# Fitting a two-helix minibinder to a plant glutathione S-transferase

A tryptophan juts from one helix of our target, a glutathione S-transferase from flowering plants (Mesangiospermae). Its broad ring belongs to a largely hydrophobic surface bordered by charged side chains, and a 63-residue minibinder lays two helices across that surface. All structures and binding effects here are computed predictions, so they may be mistaken.

Target sequence: MEASTVGGFQLLGFWASPFSLKVEVALKLKGIPYEYQEEDLQKKSDSLLRFNPIYKTVPVLAHDGRPIAESLIILEYLDDILADPPLLPADPYSRSRIRFWVDFFYTKVCAKFHQELDYALP

Starting binder sequence: QSFSEFGDFPEKLALLMIEQADNMAKKFQEFIKNSPEEDKKRYEKAFKEFEKDFEEFKKLIEQ

Predicted starting complex, target first:
């Protein structure tokens, strides 16, 4: 139960969710230690239902038990609490090119599994 | 082309994303294995498309 000054993070995610995957990468790039909880979207945990009662979806980042839901909101939160290292370079053109390939990866490469899993899951 | 030609794409980010795709591929193959037979062809098509796009992505970041 030893906590660091930046510890106390838990990520509720799903292995095929591009949204969960993006948050996990952001945490790793910033060097933020976290506990990962894999959710079964057919049998959502009590924690997920408590932390995100409106949407009941992943990702959810719990910071010292306080939930932040929605991947874009979580990413903005992480930059707000730990600006260094930044997730992307400051130069706008360089940043736009990296964002293009990140989008290609999660939208075209990874999303195929999420799309098929959504069809298979009621 | 080398990583320097794509100068904007960080190596650490690329390696983490590649690791994610490798893990997803393994889990999806398990999912296909346990799926009803009538669905397997559709899932296998999606998996092949993933493999093609993932190889393209890897080539782009390694150039």
């Amino acid at each position: 139960m030893e906590a660091s000054t930046v510890g106390g993070f838990q990520l509720l995610g799903f292995w095929a969710s591009p949204f969960s995957l993006k948050v996990e990468v952001a945490l790793k790039l910033k060097g933020i230690p976290y506990e990962y909880q894999e959710e079964d979207l057919q049998k959502k945990s009590d924690s997920l239902l408590r932390f995100n009662p409106i949407y009941k979806t992943v990702p959810v980042l719990a910071h010292d038990g306080r939930p932040i839901a929605e991947s874009l909101i979580i990413l903005e939160y992480l930059d707000d609490i730990l600006a260094d290292p930044p997730l992307l370079p400051a130069d706008p053109y360089s940043r736009s090119r990296i964002r293009f390939w990140v989008d290609f990866f999660y939208t075209k490469v990874c999303a195929k599994f999420h799309q098929e899993l959504d069809y298979a899951l009621p | 082309q080398s990583f320097s030609e794509f100068g904007d794409f960080p190596e650490k980010l690329a390696l983490l994303m590649i690791e994610q795709a490798d893990n997803m591929a393994k889990k999806f193959q398990e999912f296909i294995k346990n799926s009803p037979e009538e669905d397997k062809k559709r899932y296998e098509k999606a998996f092949k498309e993933f493999e093609k796009d993932f190889e393209e992505f890897k080539k782009l970041i390694e150039q």

Each step makes one or two substitutions in the parent, the best binder so far, and is compared with it.

## The charged edges and the aromatic middle

What happens when the binder changes from D to N at position 53? Predicted binding is about the same, and the starting design remains the parent. On the binder's second helix, D53 rests against target K108 and V109 and forms a salt bridge with K112. Asparagine keeps the shape but drops the charge. It still touches K108 and V109 and now hydrogen-bonds to the K108 backbone, which may make up for the lost bridge.

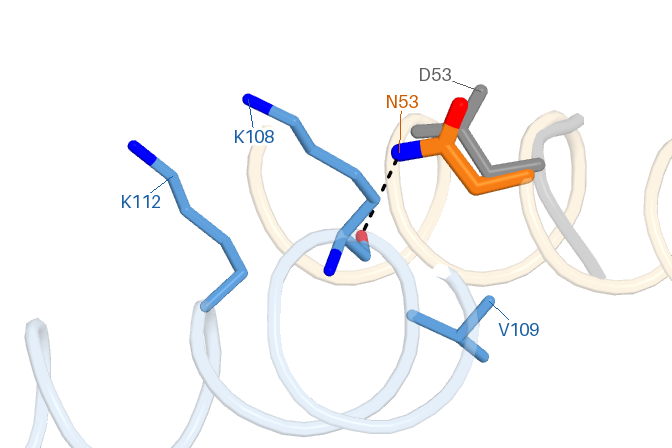
D to N at binder position 53, with the old side chain in gray, the new one in orange, and target K108, V109 and K112 in blue. Here and below, any dashes link polar atoms that lie close in one sampled model; the text follows the consensus of the predictions, so the two can differ.

How does the binder fare with M to F at position 17 and F to I at position 57? It ranks far worse, and neither substitution is kept. In the parent, M17 on the first helix meets target V102, F105 and Y106, while F57 on the second lies against target F104 and F105. The variant cannot be placed reliably on the target. A rigid ring replaces a flexible chain and a branched chain replaces a ring, so either could spoil the fit.

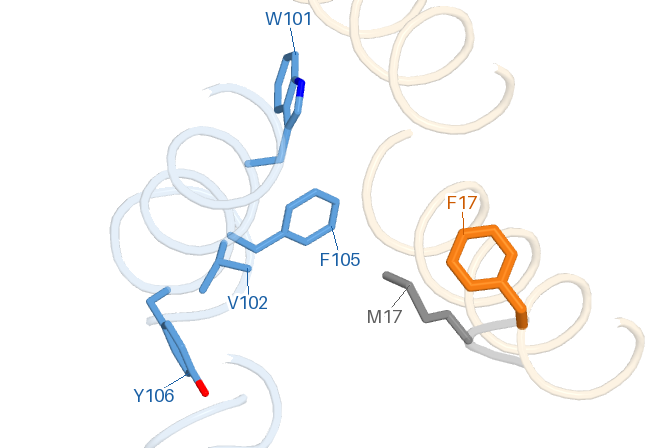
M to F at binder position 17, beside target W101, V102, F105 and Y106.

What about P to I at position 10 with M to D at position 17? Predicted affinity decreases sharply, so the parent stands. Binder P10 normally touches target I98 near the start of the first helix, but this variant yields no dependable model of the complex. Burying aspartate among the hydrophobic neighbors of M17 is probably costly, although the loss of proline may also contribute.

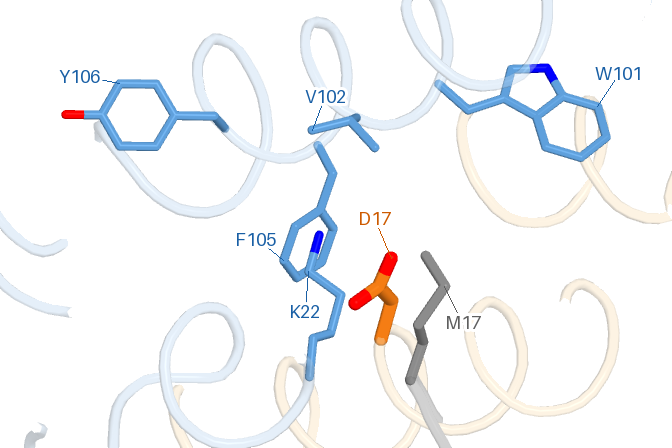
M to D at binder position 17, with target K22, W101, V102, F105 and Y106.

What follows from D to E at position 8 and R to F at position 42? The pair is predicted to be tolerated, with no gain to carry forward. Binder D8 touches target S94, whereas E8 finds no lasting partner. At the opposite end, F42 gives up the arginine's salt bridge to target E116 but lies against both E116 and Y119, and binder Y43 moves from E116 to target A120. These edges appear to accept more than one arrangement.

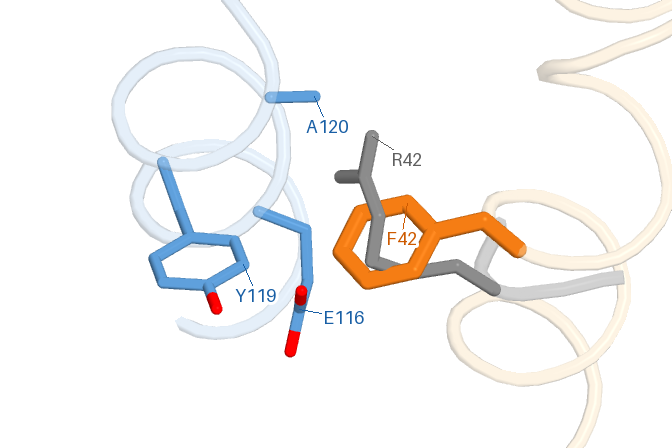
R to F at binder position 42, near target E116, Y119 and A120.

How does M to Y at position 17 do on its own? Predicted binding is weaker, and methionine stays. The tyrosine still meets target V102, F105 and Y106 and even reaches V25, but binder F54 loses touch with target F105. The stiff ring may crowd a space that methionine can bend to fit. Reaching an extra neighbor does not guarantee a better interface.

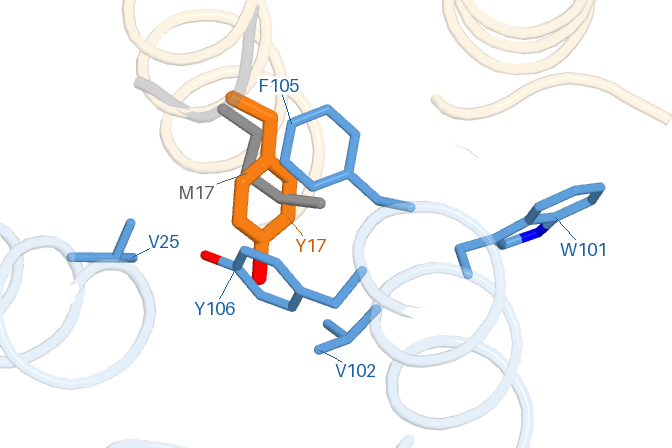
M to Y at binder position 17, among target V25, W101, V102, F105 and Y106.

## The first helix and the loop before it

What is the effect of F to Q at position 9? It is predicted to improve binding, and this variant becomes the parent. Binder F9 lies against target I98 and the tryptophan W101, while Q9 instead touches P85 in a target loop. The hydrophobic patch does not go bare: binder F3 takes over I98 and W101, and binder F6 meets target S94. Removing one ring seems to let the binder's amino-terminal loop settle onto the target with rings of its own.

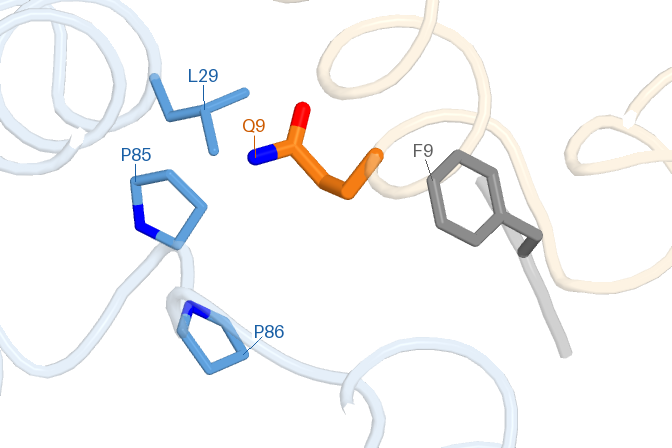
F to Q at binder position 9, with the old binder laid onto the new pose near target L29, P85 and P86.

Where do L to Y at position 16 and D to I at position 53 lead? The combination is predicted to be very damaging and is dropped. In the parent, binder L16 nestles against target V25, K28 and L29, and binder D53 touches target V109 and pairs with K112. No trustworthy bound arrangement emerges for the variant. Tyrosine may be too bulky for the leucine's place, or isoleucine may be a poor neighbor for the lysines, but the effects cannot be separated.

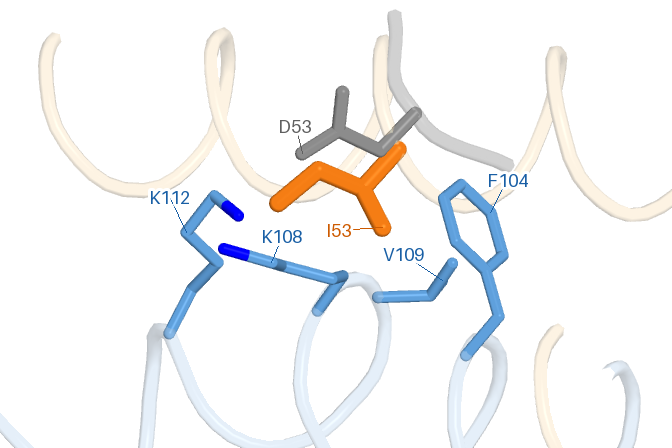
D to I at binder position 53, with the variant laid onto the earlier design's pose beside target F104, K108, V109 and K112.

## Around the target's F104 and F105

What does A to Y at position 21 do? Predicted binding is much weaker, so alanine is retained. Binder A21 sits directly against target F105. Tyrosine makes no consistent contact with the target, the binder shifts, and its F3 and F6 lose their hold on target I98, W101 and S94. The likely reason is that a large ring cannot fit where a methyl group does.

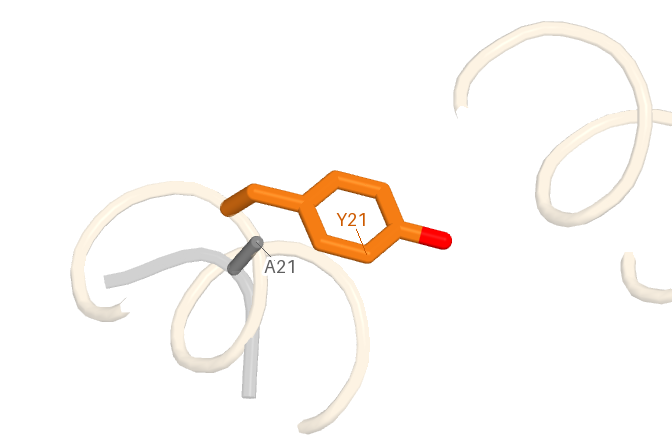
A to Y at binder position 21, with the old binder laid onto the new pose and no target residue close enough to be drawn.

How do E to F at position 49 and F to T at position 57 compare with the parent? Together they rank far worse and are discarded. In the parent, binder E49 lies by target K112, and binder F57 covers target W101, F104 and F105. The variant docks differently, with F49 on target I98 and W101 and T57 over by target K22 and V25. Removing one ring and adding another elsewhere may encourage this rearrangement.

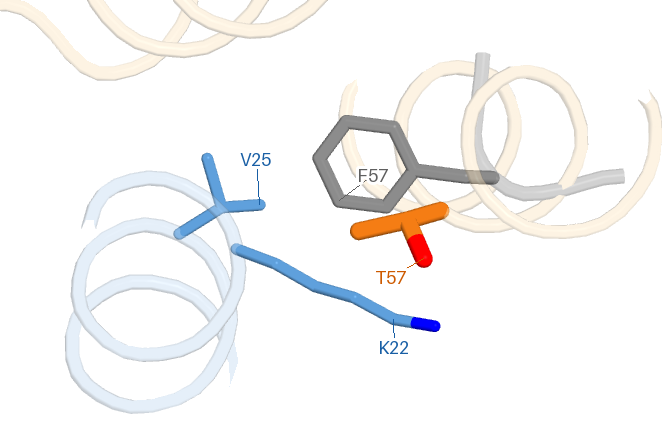
F to T at binder position 57, with the old binder laid onto the new pose near target K22 and V25.

What about F to I at position 57 alone? This is predicted to impair binding severely, and the parent is unchanged. The model no longer settles on a credible complex. Isoleucine is hydrophobic, but it presumably cannot span target W101, F104 and F105 as a flat ring does. Losing F57 could therefore be enough to explain both earlier pairs that replace it, though it does not clear their other substitutions.

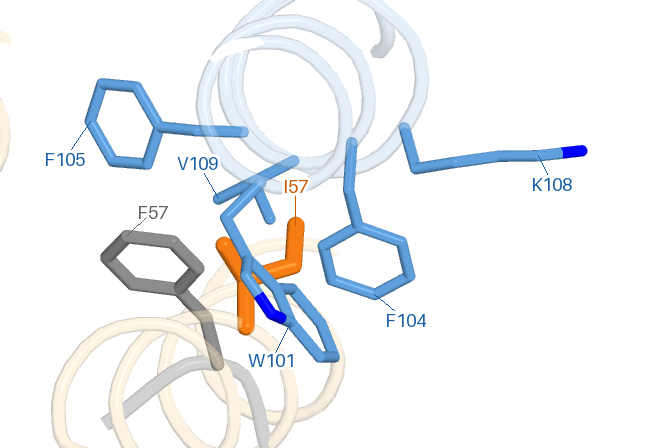
F to I at binder position 57, with the variant laid onto the earlier design's pose by target W101, F104, F105, K108 and V109.

What comes of A to I at position 21? Predicted affinity decreases steeply, and alanine again stays. Where binder A21 sits snugly against target F105, the isoleucine variant has no reliable placement at all. Since both an aromatic and an aliphatic replacement fare badly, the limit here appears to be size.

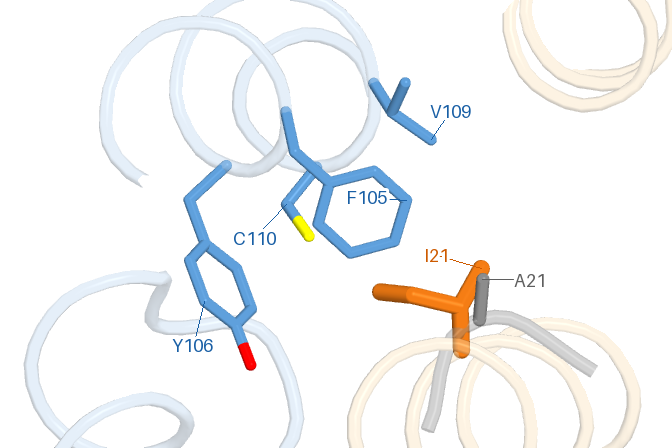
A to I at binder position 21, next to target F105, Y106, V109 and C110.

## Around the target's W15 and F113, and along the rim

What results from M to L at position 24 with F to Q at position 28? Predicted binding is stronger, and both substitutions enter the new parent. Binder M24 touches target L21, C110 and F113, whereas L24 keeps C110 and turns to W15. Q28 stays against target W15 and F113, as the phenylalanine does.

The neighbors also rearrange. Binder F31, I32 and Y43 gain contact with target F113, while binder F50 lets go of it and binder F54 leaves target V109. Slimmer side chains may let the helices close differently around F113, but neither substitution can take the credit alone.

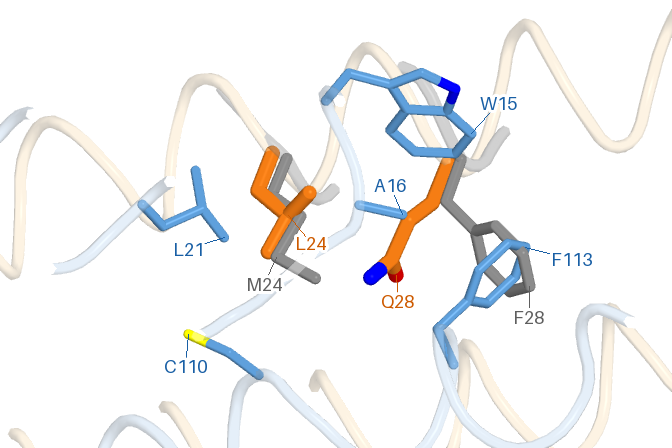
M to L at binder position 24 and F to Q at position 28, with target W15, A16, L21, C110 and F113.

How does the binder respond to P to V at position 10 and A to I at position 46? It ranks much worse, and both are left behind. Binder P10 touches target P89 and I98, but valine keeps only I98. Binder A46 lies against target F113, whereas isoleucine meets E116 instead. Binder R42 and Y43 stop nestling against E116, and R42 loses its hydrogen bond to that residue's backbone. Extra bulk at 46 may wedge this end away, though the proline change could also matter.

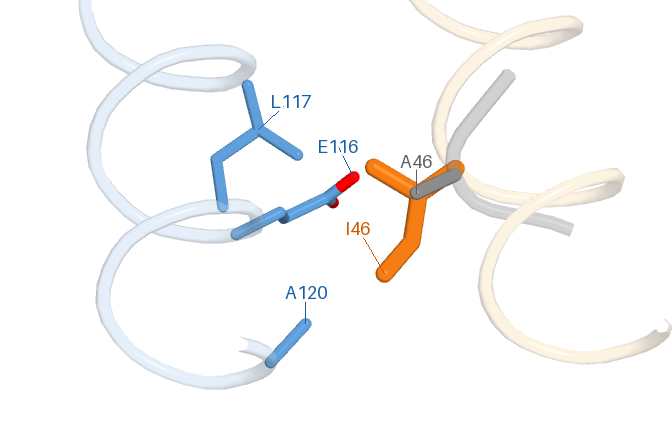
A to I at binder position 46, with the old binder laid onto the new pose near target E116, L117 and A120.

What happens with F to V at position 31 and D to N at position 53? Predicted affinity holds roughly level, so the parent stays. Binder V31 keeps target W15 and F113 but no longer reaches L117. N53 trades a salt bridge, which in this parent is with target K108, for a hydrogen bond to that lysine's backbone. Elsewhere, binder L13, A14 and M17 gain target W101, while F3 leaves I98 and W101 and P10 leaves P89. The gains and losses seem to balance.

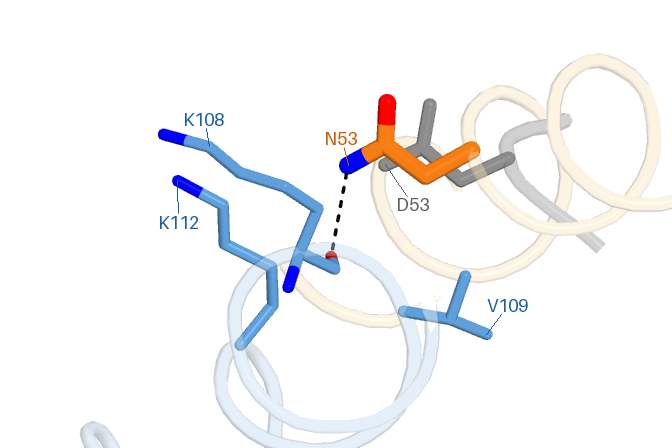
D to N at binder position 53, facing target K108, V109 and K112.

And F to L at position 3 with A to L at position 46? These are predicted to impair binding heavily and are not adopted. In the parent, binder F3 covers target I98 and W101, and binder A46 fits against target F113. The variant's position on the target is too uncertain to read contacts from. Enlarging position 46 again accompanies a large loss, which hints at crowding, but the missing ring at position 3 is also a possible cause.

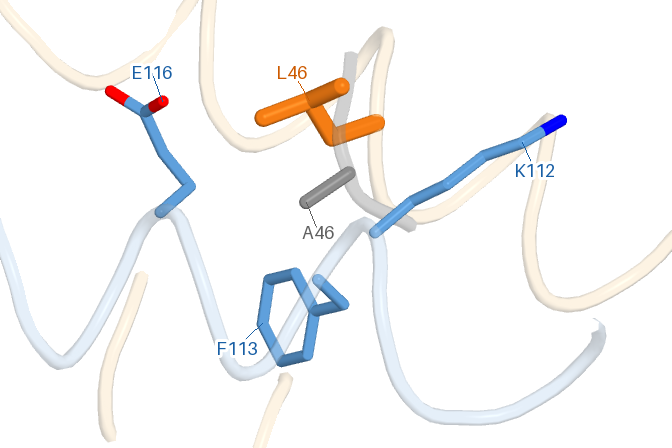
A to L at binder position 46, beside target K112, F113 and E116.

What does D to R at position 53 bring? Predicted binding is far weaker, and aspartate stays. Arginine still touches target V109, but it loses the salt bridge to K108 and puts a positive charge close to K112. At the distant end, binder F3, F6 and Q9 slip off target I98, S94 and P85, respectively. Since neutral asparagine is tolerated here, repulsion or added bulk is a likelier explanation than the missing bridge.

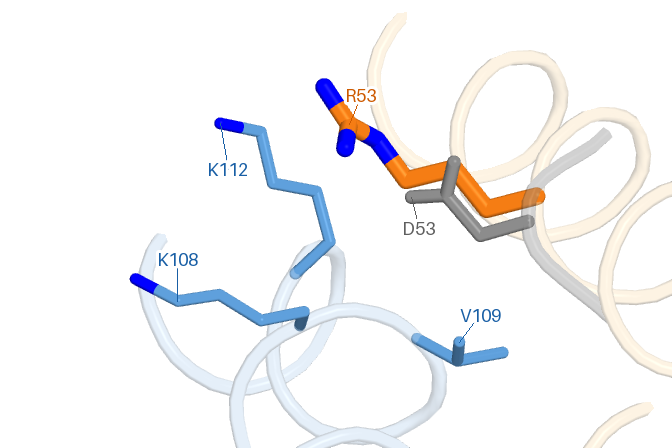
D to R at binder position 53, near target K108, V109 and K112.

How do Q to K at position 29 and D to N at position 53 turn out? The variant ranks about level with the parent and does not replace it. Neither glutamine nor lysine at binder position 29 holds onto the target. N53 once more stays against target K108 and V109 and swaps the salt bridge for a backbone hydrogen bond, while binder F54 regains target V109.

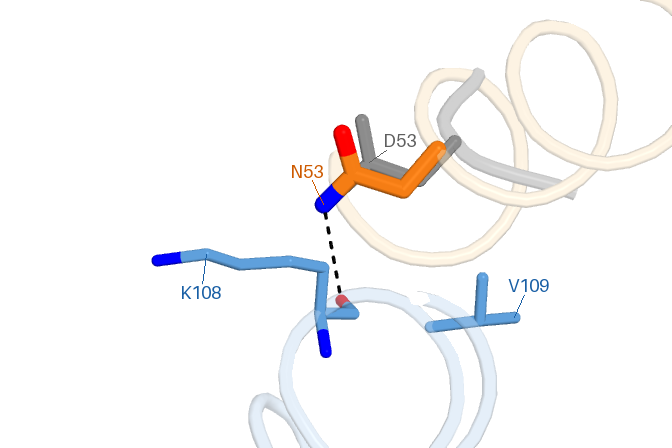
D to N at binder position 53, alongside target K108 and V109.

## What this target wants from a binder

The best design carries F to Q at position 9, M to L at position 24 and F to Q at position 28. Its predicted binding is far stronger than that of the starting design, and its interface is modelled with confidence.

Final binder sequence: QSFSEFGDQPEKLALLMIEQADNLAKKQQEFIKNSPEEDKKRYEKAFKEFEKDFEEFKKLIEQ

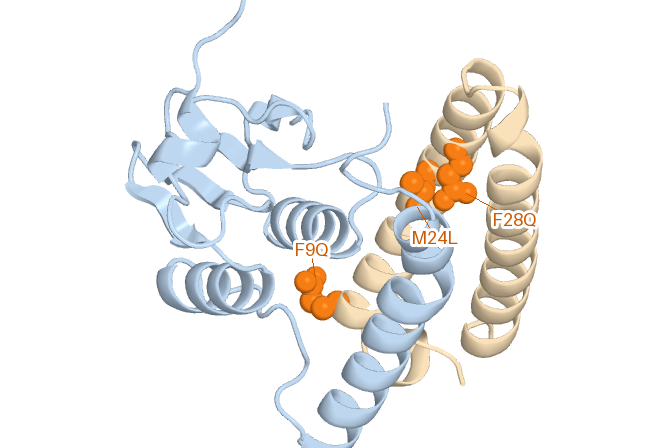
The final complex, with the target in pale blue, the binder in pale orange, and side chains that differ from the start as orange spheres.

In the middle of the interface, the predictions favor phenylalanine at binder position 57 across target W101, F104 and F105, flexible methionine at 17 against V102, F105 and Y106, and small alanine at 21 against F105. Binder L16 rests on target V25, K28 and L29, and binder Q20 hydrogen-bonds to target Y106 and the L21 backbone, though neither is tested alone.

At the amino-terminal end, the models prefer glutamine to phenylalanine at binder position 9, with F3, F6 and P10 gathered around target I98. At the other end, they favor binder L24 and Q28 as a pair beside target W15, with F31, I32, Y43, A46 and F47 surrounding target F113. Beside target K108 and K112, binder position 53 suits a short acidic or neutral polar side chain.

The predictions argue against enlarging position 21, giving up the ring at 57, or placing tyrosine at 17 or arginine at 53. Less firmly, because the evidence comes from paired substitutions, they discourage bulk at 16 or 46, a charge at 17 and replacing the proline at 10. Overall, they favor side chains that fit the available space over ones that are simply larger or more hydrophobic.